The target was a tail assembly chaperone, with this sequence: MEINGKPVKFNFSALFRANSVLSSKDGENDGAAQLWLQFVTDDDMAVFNAIKVLAPGLKDGEITAYIDEHAEDYDQLHDELEAELQRSAFFRRAASRWTSLVETYAPRGKAKTEQEKIQQQALNDTLEKMKKSL

The starting design was a minibinder of 77 residues: SISPEFALEEAEKLLEAARSGASLEEVVSMFATVLALVREARRNSPPGNEEDDDIFRNVFDKLKDVRGIIAELAARQ

Modelled complex:
Amino acid sequence: MEINGKPVKFNFSALFRANSVLSSKDGENDGAAQLWLQFVTDDDMAVFNAIKVLAPGLKDGEITAYIDEHAEDYDQLHDELEAELQRSAFFRRAASRWTSLVETYAPRGKAKTEQEKIQQQALNDTLEKMKKSL
Amino acid sequence: SISPEFALEEAEKLLEAARSGASLEEVVSMFATVLALVREARRNSPPGNEEDDDIFRNVFDKLKDVRGIIAELAARQ
Repeated sequence: MEINGKPVKFNFSALFRANSVLSSKDGENDGAAQLWLQFVTDDDMAVFNAIKVLAPGLKDGEITAYIDEHAEDYDQLHDELEAELQRSAFFRRAASRWTSLVETYAPRGKAKTEQEKIQQQALNDTLEKMKKSL
Repeated sequence: SISPEFALEEAEKLLEAARSGASLEEVVSMFATVLALVREARRNSPPGNEEDDDIFRNVFDKLKDVRGIIAELAARQ
């Protein structure tokens, strides 16, 4: 995959930058997991943050301009970035830890109401998405 | 159908529980639920709805804080 004609990948330098830029607080190393979870939840900032991690030479305004240039094919850009993320053994390792944690402690109560059934199905779908990404 | 407002309400409860010293099991269980609620609410939200998008950003900011707390709890085990 390329950004501005330059090949990019989620290598170890990208992992380091994700942890530097996206971690929950200074000194934490969960920024790779944040980026992965942004794609799992289809977060609006997933594409922006992926480009920020992949292309450290781009300022925020240059990243938004790049995304605007892809307004007509935004879904394709999103899917290419997600696929590139999923090809990374470094990011997959971080995602696997979180997937295992969520799978271990995910609620297992019996759904009684229609709302609870909807929520249980949403949880099952989310776990399936996380596992497919590994 | 799951609304963005409901996902935010559950994210607020999650963050409060995490900050109040809930166990790793309880915090992760609530975290998994909120992830699922956000994902489902996002799928039901009209594209380009700025009010909904602001709510989703708020939820994800709270999830970011909770992830930090989960990392601390997991490190103690």

All structures and outcomes described here were computed predictions, and no affinity was measured.

## Mutant 1: E40H

Binder Glu40, in helix 2, rested against target Ala122. Replacing it with histidine was predicted to be helpful, and this mutant became the running best. His40 still touched Ala122, while binder Arg43 moved its salt bridge from target Asp125 to target Asp42. The benefit may have come from removing a negative charge and letting the nearby arginine pair differently.

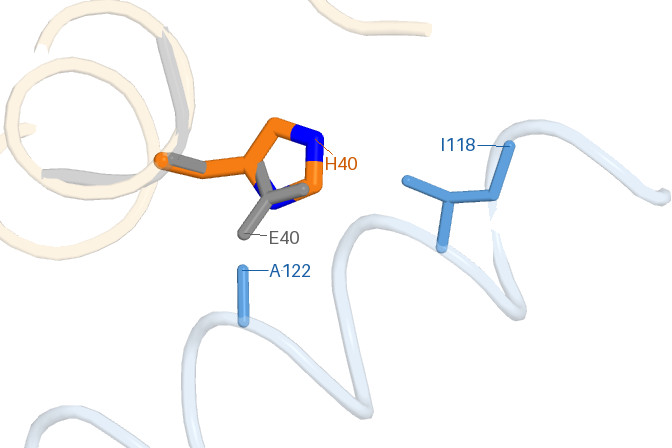
E40H is shown beside target Ile118 and Ala122, with the old side chain in gray, the new one in orange and target residues in blue. Throughout, dashed lines are the polar contacts of just the one model drawn; the description keeps to bonds found in a majority of the models.

## Mutant 2: R39Y/R67N

Binder Arg39 hydrogen-bonded to the backbone of target Val40 and touched Thr41, Thr126 and Lys129. In helix 3, binder Arg67 formed a salt bridge with target Asp30, hydrogen-bonded to Gln34 and touched Trp98. Replacing both was predicted to weaken binding greatly, and the pair was dropped. The binder could not be placed reliably on the target, so there were no new contacts to interpret, and neither replacement could be blamed alone.

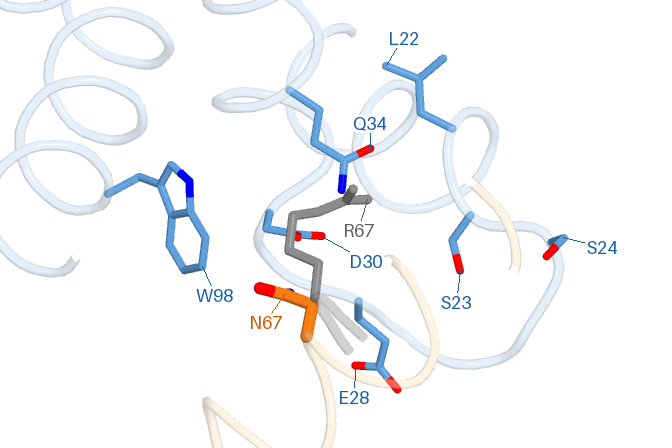
R67N is shown among target residues including Asp30, Gln34 and Trp98.

## Mutant 3: L35H

Leu35, in the binder's helix 2, lay against target Leu37 and Met130. Histidine here was predicted to be very harmful and was rejected. No dependable arrangement of the complex emerged. A plausible reason is that a polar ring, which needs hydrogen-bond partners when buried, suited these nonpolar neighbors poorly.

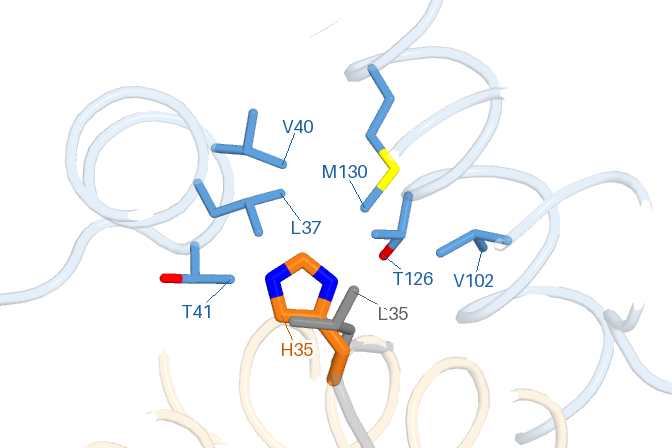
L35H is shown with nearby target residues including Leu37, Val40, Val102 and Met130.

## Mutant 4: A71R

Binder Ala71, in helix 3, only grazed target Glu28. Arginine was predicted to make no real difference and was not kept. It formed a salt bridge with Glu28 and reached target Asp30, while binder Phe60 shifted from target Gln34, Leu37 and Gln38 to Thr41. The new charge pair may have gained little, since water competes for charged groups, or the shift may have offset it.

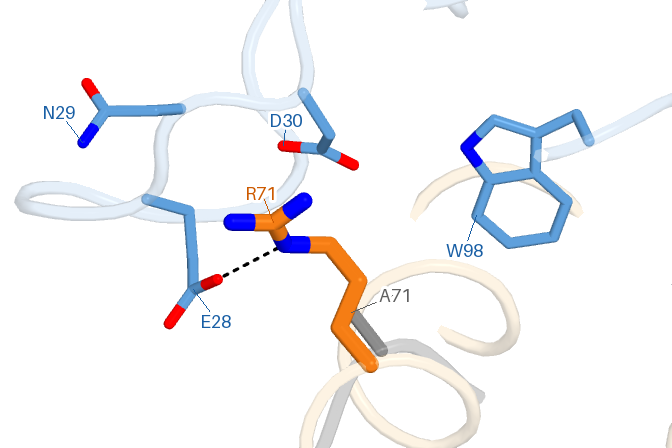
A71R is shown near target Glu28, Asn29, Asp30 and Trp98.

## Mutant 5: F31T/K64M

Binder Phe31, in helix 2, leaned on target Trp98. Binder Lys64, in helix 3, touched target Ser24 and hydrogen-bonded to the backbone of Ser23. Together, the replacements were predicted to be strongly harmful, and the running best stood.

Thr31 still reached Trp98, and Met64 met target Asp30, Gln34 and Leu37. Elsewhere, binder Arg67 lost its salt bridge to Asp30, and binder Arg39 paired with target Asp42 but came near the like charge of Lys129. Losing the aromatic ring could have left a gap, although its effect could not be separated from that of Met64.

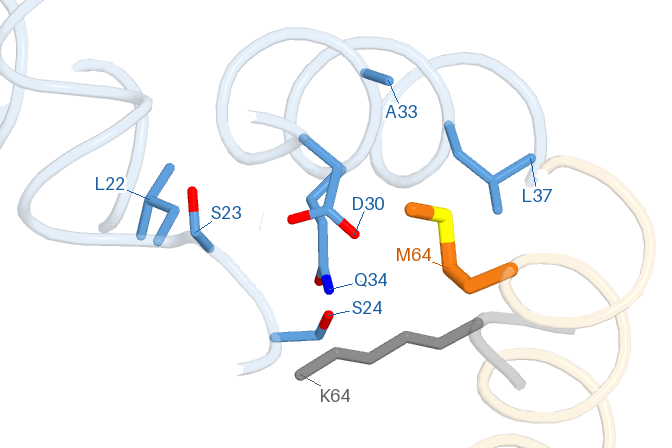
K64M is shown with target residues including Ser23, Ser24, Asp30, Gln34 and Leu37.

## Mutant 6: R67M

Binder Arg67, which paired with target Asp30, hydrogen-bonded to Gln34 and touched Trp98, was now replaced alone. Methionine was predicted to strengthen binding greatly, and R67M joined E40H in the running best.

Met67 settled among target Ala33, Trp36, Leu37 and Trp98. Binder Leu63 also gained contact with target Leu37 as binder Leu35 lost it, and binder Arg42 gained a salt bridge to target Asp43. A flexible, uncharged side chain probably suited this hydrophobic patch well enough to outweigh the lost polar bonds. A residue that makes a salt bridge can still be worth replacing.

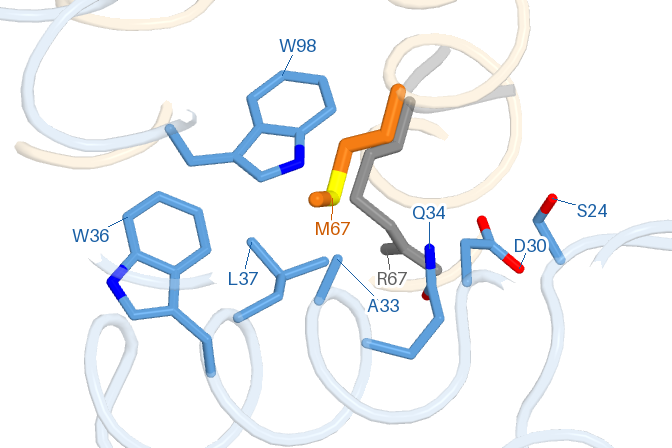
R67M is shown amid target residues including Asp30, Ala33, Trp36, Leu37 and Trp98.

## Mutant 7: L24F/H40Q

In helix 2, binder Leu24 touched target Tyr105 and binder His40 touched target Ala122. The double replacement was predicted to be harmless but offered no advantage, so it was set aside. Phe24 kept Tyr105 and added target Leu101. Gln40 stayed on Ala122, while binder Arg43 lost its salt bridge to target Asp42. Both positions may have been tolerant, or opposing effects may have canceled.

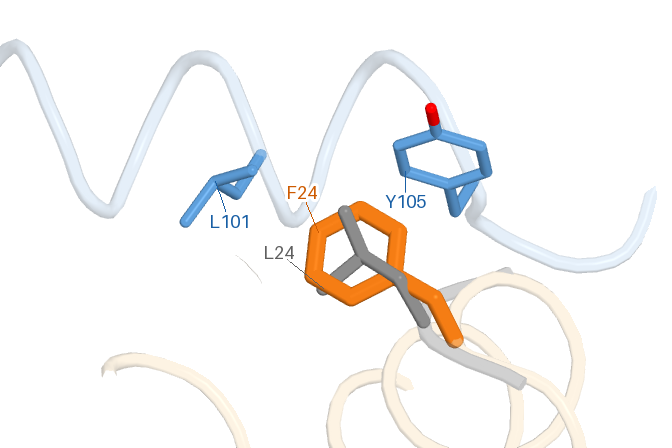
L24F is shown next to target Leu101 and Tyr105.

## Mutant 8: F31W

In the running best, binder Phe31 sat against target Trp98 and Val102. The larger tryptophan was predicted to weaken binding, so phenylalanine stayed. Trp31 kept those partners and added target Leu37, but binder Ala32 moved from target Ala106 to Val102, and binder Arg42 lost its salt bridge to target Asp43. The extra bulk may have nudged helix 2 out of its preferred seat.

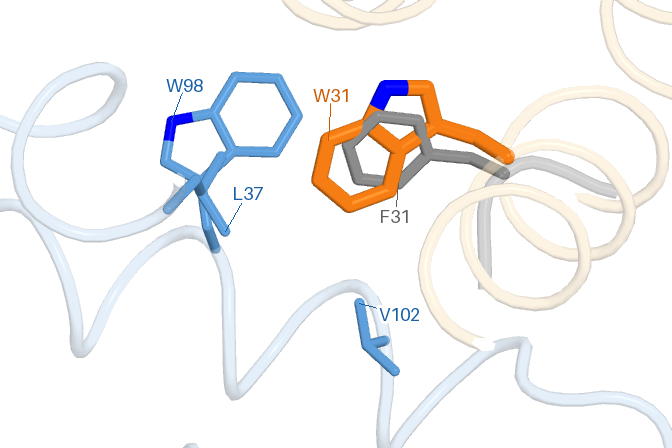
F31W is shown with target Leu37, Trp98 and Val102.

## Mutant 9: F60Y

Binder Phe60, in helix 3, contacted target Leu37, Gln38 and Asp43. With tyrosine, predicted binding was essentially unchanged, and the replacement was not retained. Tyr60 hydrogen-bonded to target Gln34 and Gln38 and remained against Leu37 and Gln38. The new bonds perhaps only repaid the cost of taking polar groups out of water.

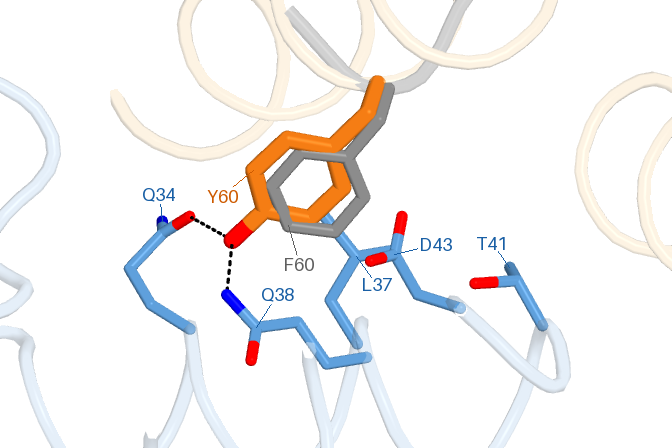
F60Y is shown beside target Gln34, Leu37, Gln38, Thr41 and Asp43.

## Mutant 10: D53N

Asp53, in the binder's helix 3, lay close to another negative charge, target Asp44. Asparagine was predicted to be neutral in effect and was not adopted. Asn53 scarcely reached Asp44, and binder Phe60 lost contact with target Asp43. The original repulsion was probably too weak for its removal to matter.

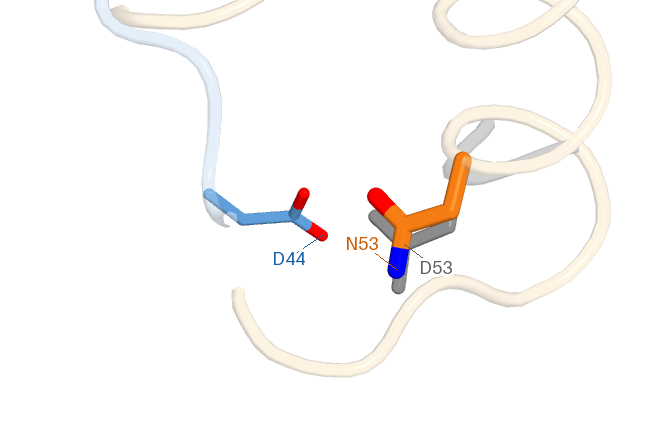
D53N is shown near target Asp44.

## Mutant 11: I70Y

Binder Ile70, in helix 3, rested on target Trp98. Tyrosine was predicted to be harmful, leaving the running best in place. Tyr70 spread across target Arg97, Trp98 and Leu101, but binder Leu24 lost target Tyr105 and binder Arg42 lost its salt bridge to target Asp44. As with F31W, making room for a larger side chain near Trp98 may have disturbed the fit elsewhere.

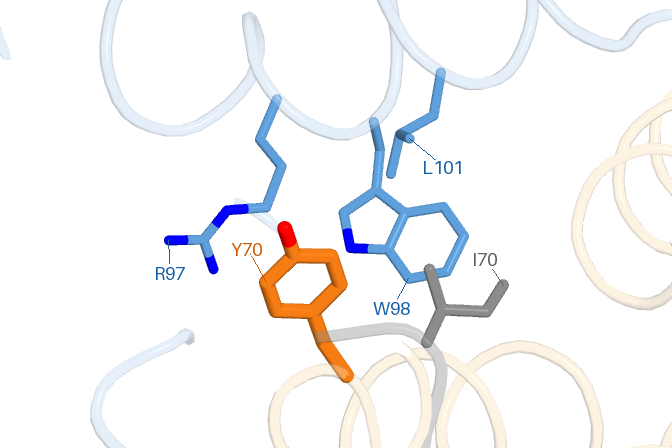
I70Y is shown against target Arg97, Trp98 and Leu101.

## Mutant 12: I2V

Ile2, in the binder's N-terminal loop, touched target Ile118 and Gln119. Shortening it to valine was predicted to be harmless, though it gave no reason to switch. Val2 only brushed target Gln115 and Ile118, which suggested that close packing here contributed little.

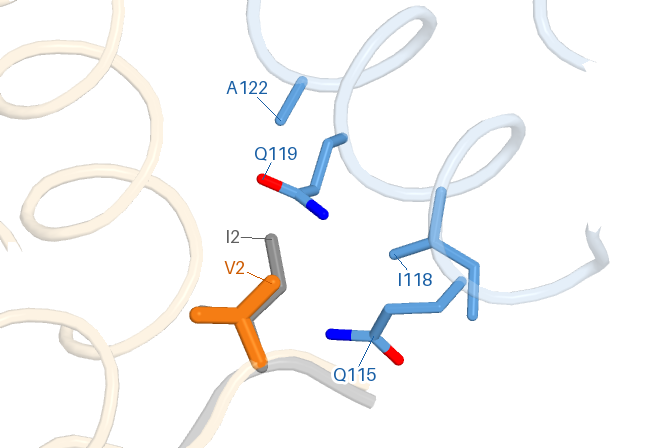
I2V is shown with target Gln115, Ile118, Gln119 and Ala122.

## Mutant 13: E25D

Binder Glu25, in helix 2, lay against target Tyr105. Aspartate left predicted binding about where it was, and glutamate stayed. The shorter side chain carried the same charge and still met Tyr105, so the extra length was apparently unnecessary.

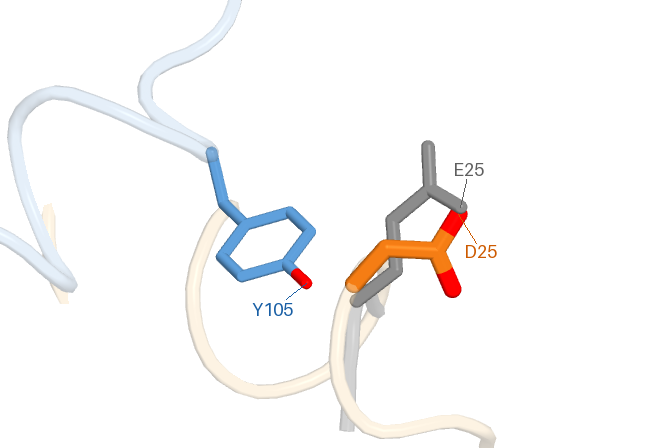
E25D is shown beside target Tyr105.

## Mutant 14: V38M

Val38, in the binder's helix 2, touched target Thr41. Methionine was predicted to be neither helpful nor harmful and was passed over. It also met Thr41, while binder Arg42 gained a hydrogen bond to that residue's backbone and lost its packing against target Asp43. The longer chain found no new partner, which may explain the lack of gain.

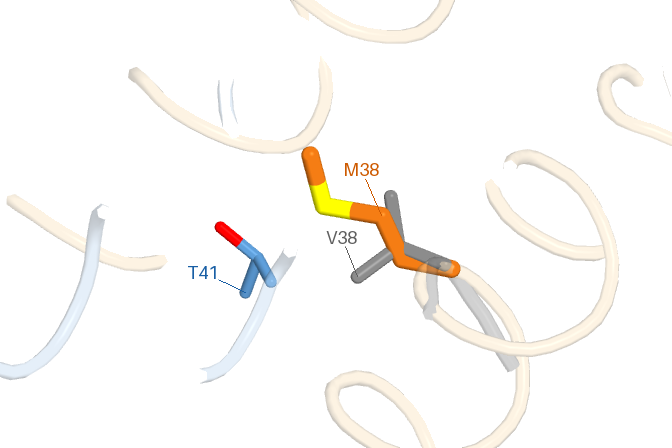
V38M is shown next to target Thr41.

## Mutant 15: I2M

Binder Ile2, against target Ile118 and Gln119, was this time replaced with methionine. The prediction showed no appreciable change in binding, so isoleucine remained. Met2 kept the same partners, although binder Phe6 lost Gln119 and binder Arg42 lost its hydrogen bond to the backbone of target Asp42. Together with I2V, this pointed to a tolerant position.

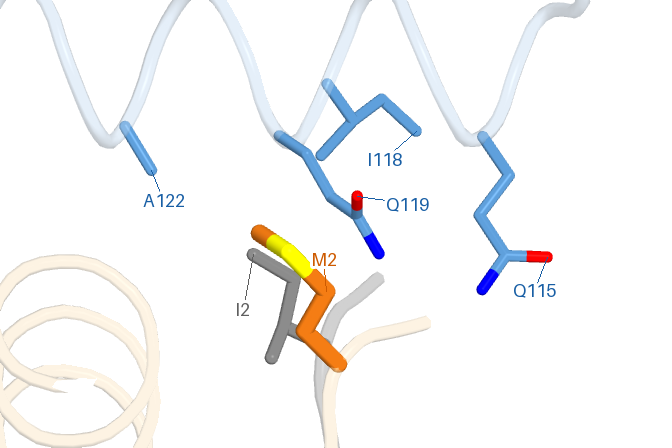
I2M is shown near target Gln115, Ile118, Gln119 and Ala122.

## Mutant 16: L63N

Binder Leu63, in helix 3, had touched target Leu37 since R67M. Asparagine was predicted to weaken binding and was discarded. Asn63 made no lasting contact with the target, and binder Phe6 and Arg42 also lost contacts. The shorter, polar side chain probably could not cover the hydrophobic surface of target Leu37 as leucine had.

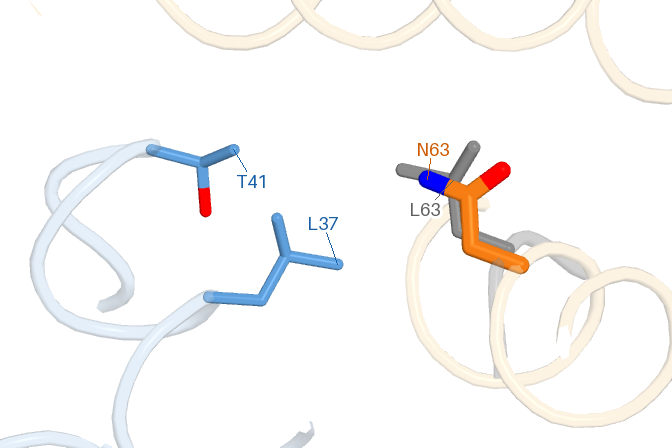
L63N is shown with target Leu37 and Thr41.

## Mutant 17: N49D

Asn49, in the loop between the binder's helices 2 and 3, had no persistent target partner. Aspartate was predicted to be harmless and was not carried forward. It found no partner either, so the added charge was presumably too distant to matter.

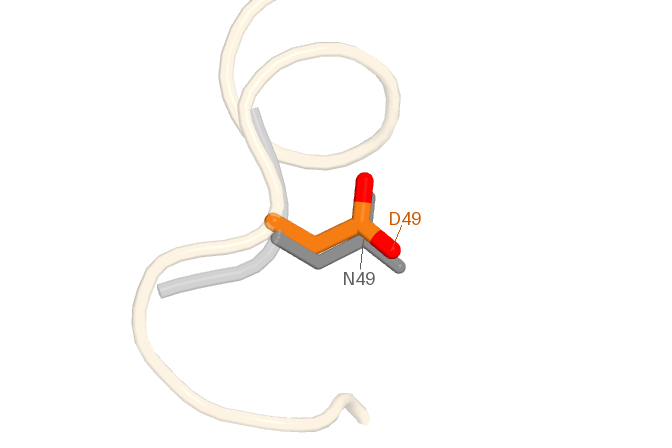
N49D is shown with no target residue close enough to be drawn.

## Mutant 18: F60Q/G68P

In helix 3, binder Phe60 contacted target Leu37, Gln38 and Asp43, whereas binder Gly68 had no stable contact. The pair of replacements was predicted to be helpful, and both entered the running best.

Gln60 hydrogen-bonded to target Thr41 and Asp43, and Pro68 lay against target Ser24 and Glu28. Binder Lys64 gained a backbone hydrogen bond to target Gln34. Binder Arg42 moved its hydrogen bond from the backbone of target Asp42 to that of Thr41 and lost its salt bridge to Asp44. Glutamine may have suited its polar neighbors, and proline, though it often disrupts helices, may have added useful surface. Neither was tried alone, so the credit belonged to the pair.

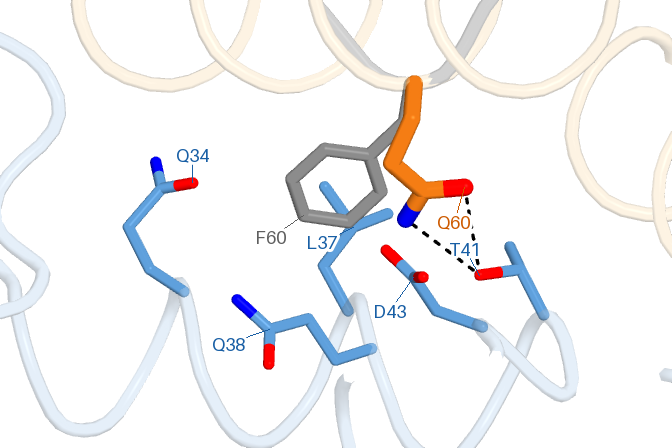
F60Q is shown among target Gln34, Leu37, Gln38, Thr41 and Asp43.

## Mutant 19: R42K

Binder Arg42, in helix 2, hydrogen-bonded to the backbone of target Thr41 and lay along Asp42 and Asp43. Lysine was predicted to leave binding much the same and was not kept. Lys42 touched Asp42 and formed a salt bridge with target Asp44. Meanwhile, binder Arg39 lost its salt bridge to Asp42, and binder Gln60 traded its hydrogen bond to Asp43 for one to the Thr41 backbone. Either positive side chain seemed to suit this acidic loop.

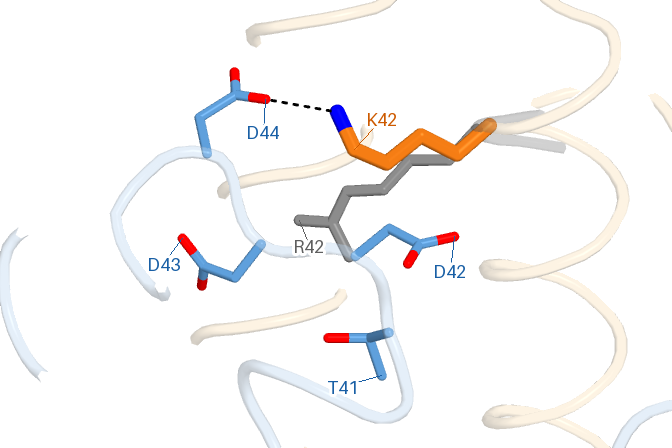
R42K is shown beside target Thr41, Asp42, Asp43 and Asp44.

## The final design and the target's preferences

The overall best was mutant 18, which carried E40H/F60Q/R67M/G68P and was predicted to bind far better than the starting design, with a confidently modelled interface.

Its sequence was: SISPEFALEEAEKLLEAARSGASLEEVVSMFATVLALVRHARRNSPPGNEEDDDIFRNVQDKLKDVMPIIAELAARQ

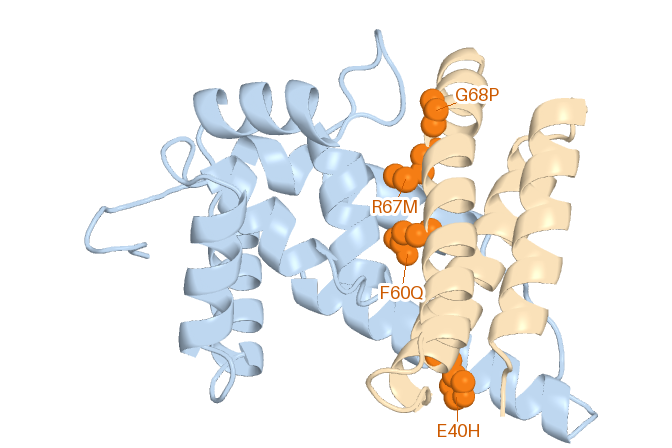
The whole final complex is shown with the target in pale blue, the binder in pale orange and the side chains that differ from the start as orange spheres.

Above all, the predictions favored well-fitted nonpolar side chains against the target's hydrophobic patch around Trp36, Leu37, Trp98 and Val102. On the binder, this meant methionine at position 67, the source of the largest gain, supported by Phe31, Leu63 and Ile70. Binder Leu35 also appeared worth keeping, although it was tested only before it lost its contacts.

Around the target's Thr41 and acidic Asp42 to Asp44 loop, the favored design offered positive charge and hydrogen bonds through binder Arg39, Arg42, Arg43 and Gln60. Lysine served equally well at position 42, and Gln60 was favored in combination with Pro68. At binder position 40, histidine was preferred to glutamate. The replacements tried singly at binder positions 2, 25, 38, 49, 53 and 71 made little difference.

The predictions argued against polar replacements for binder Leu35 and Leu63, against bulkier rings at positions 31 and 70, and against the combinations R39Y/R67N and F31T/K64M. An extra salt bridge or hydrogen bond did not reliably help. They most clearly favored covering the hydrophobic patch without crowding it.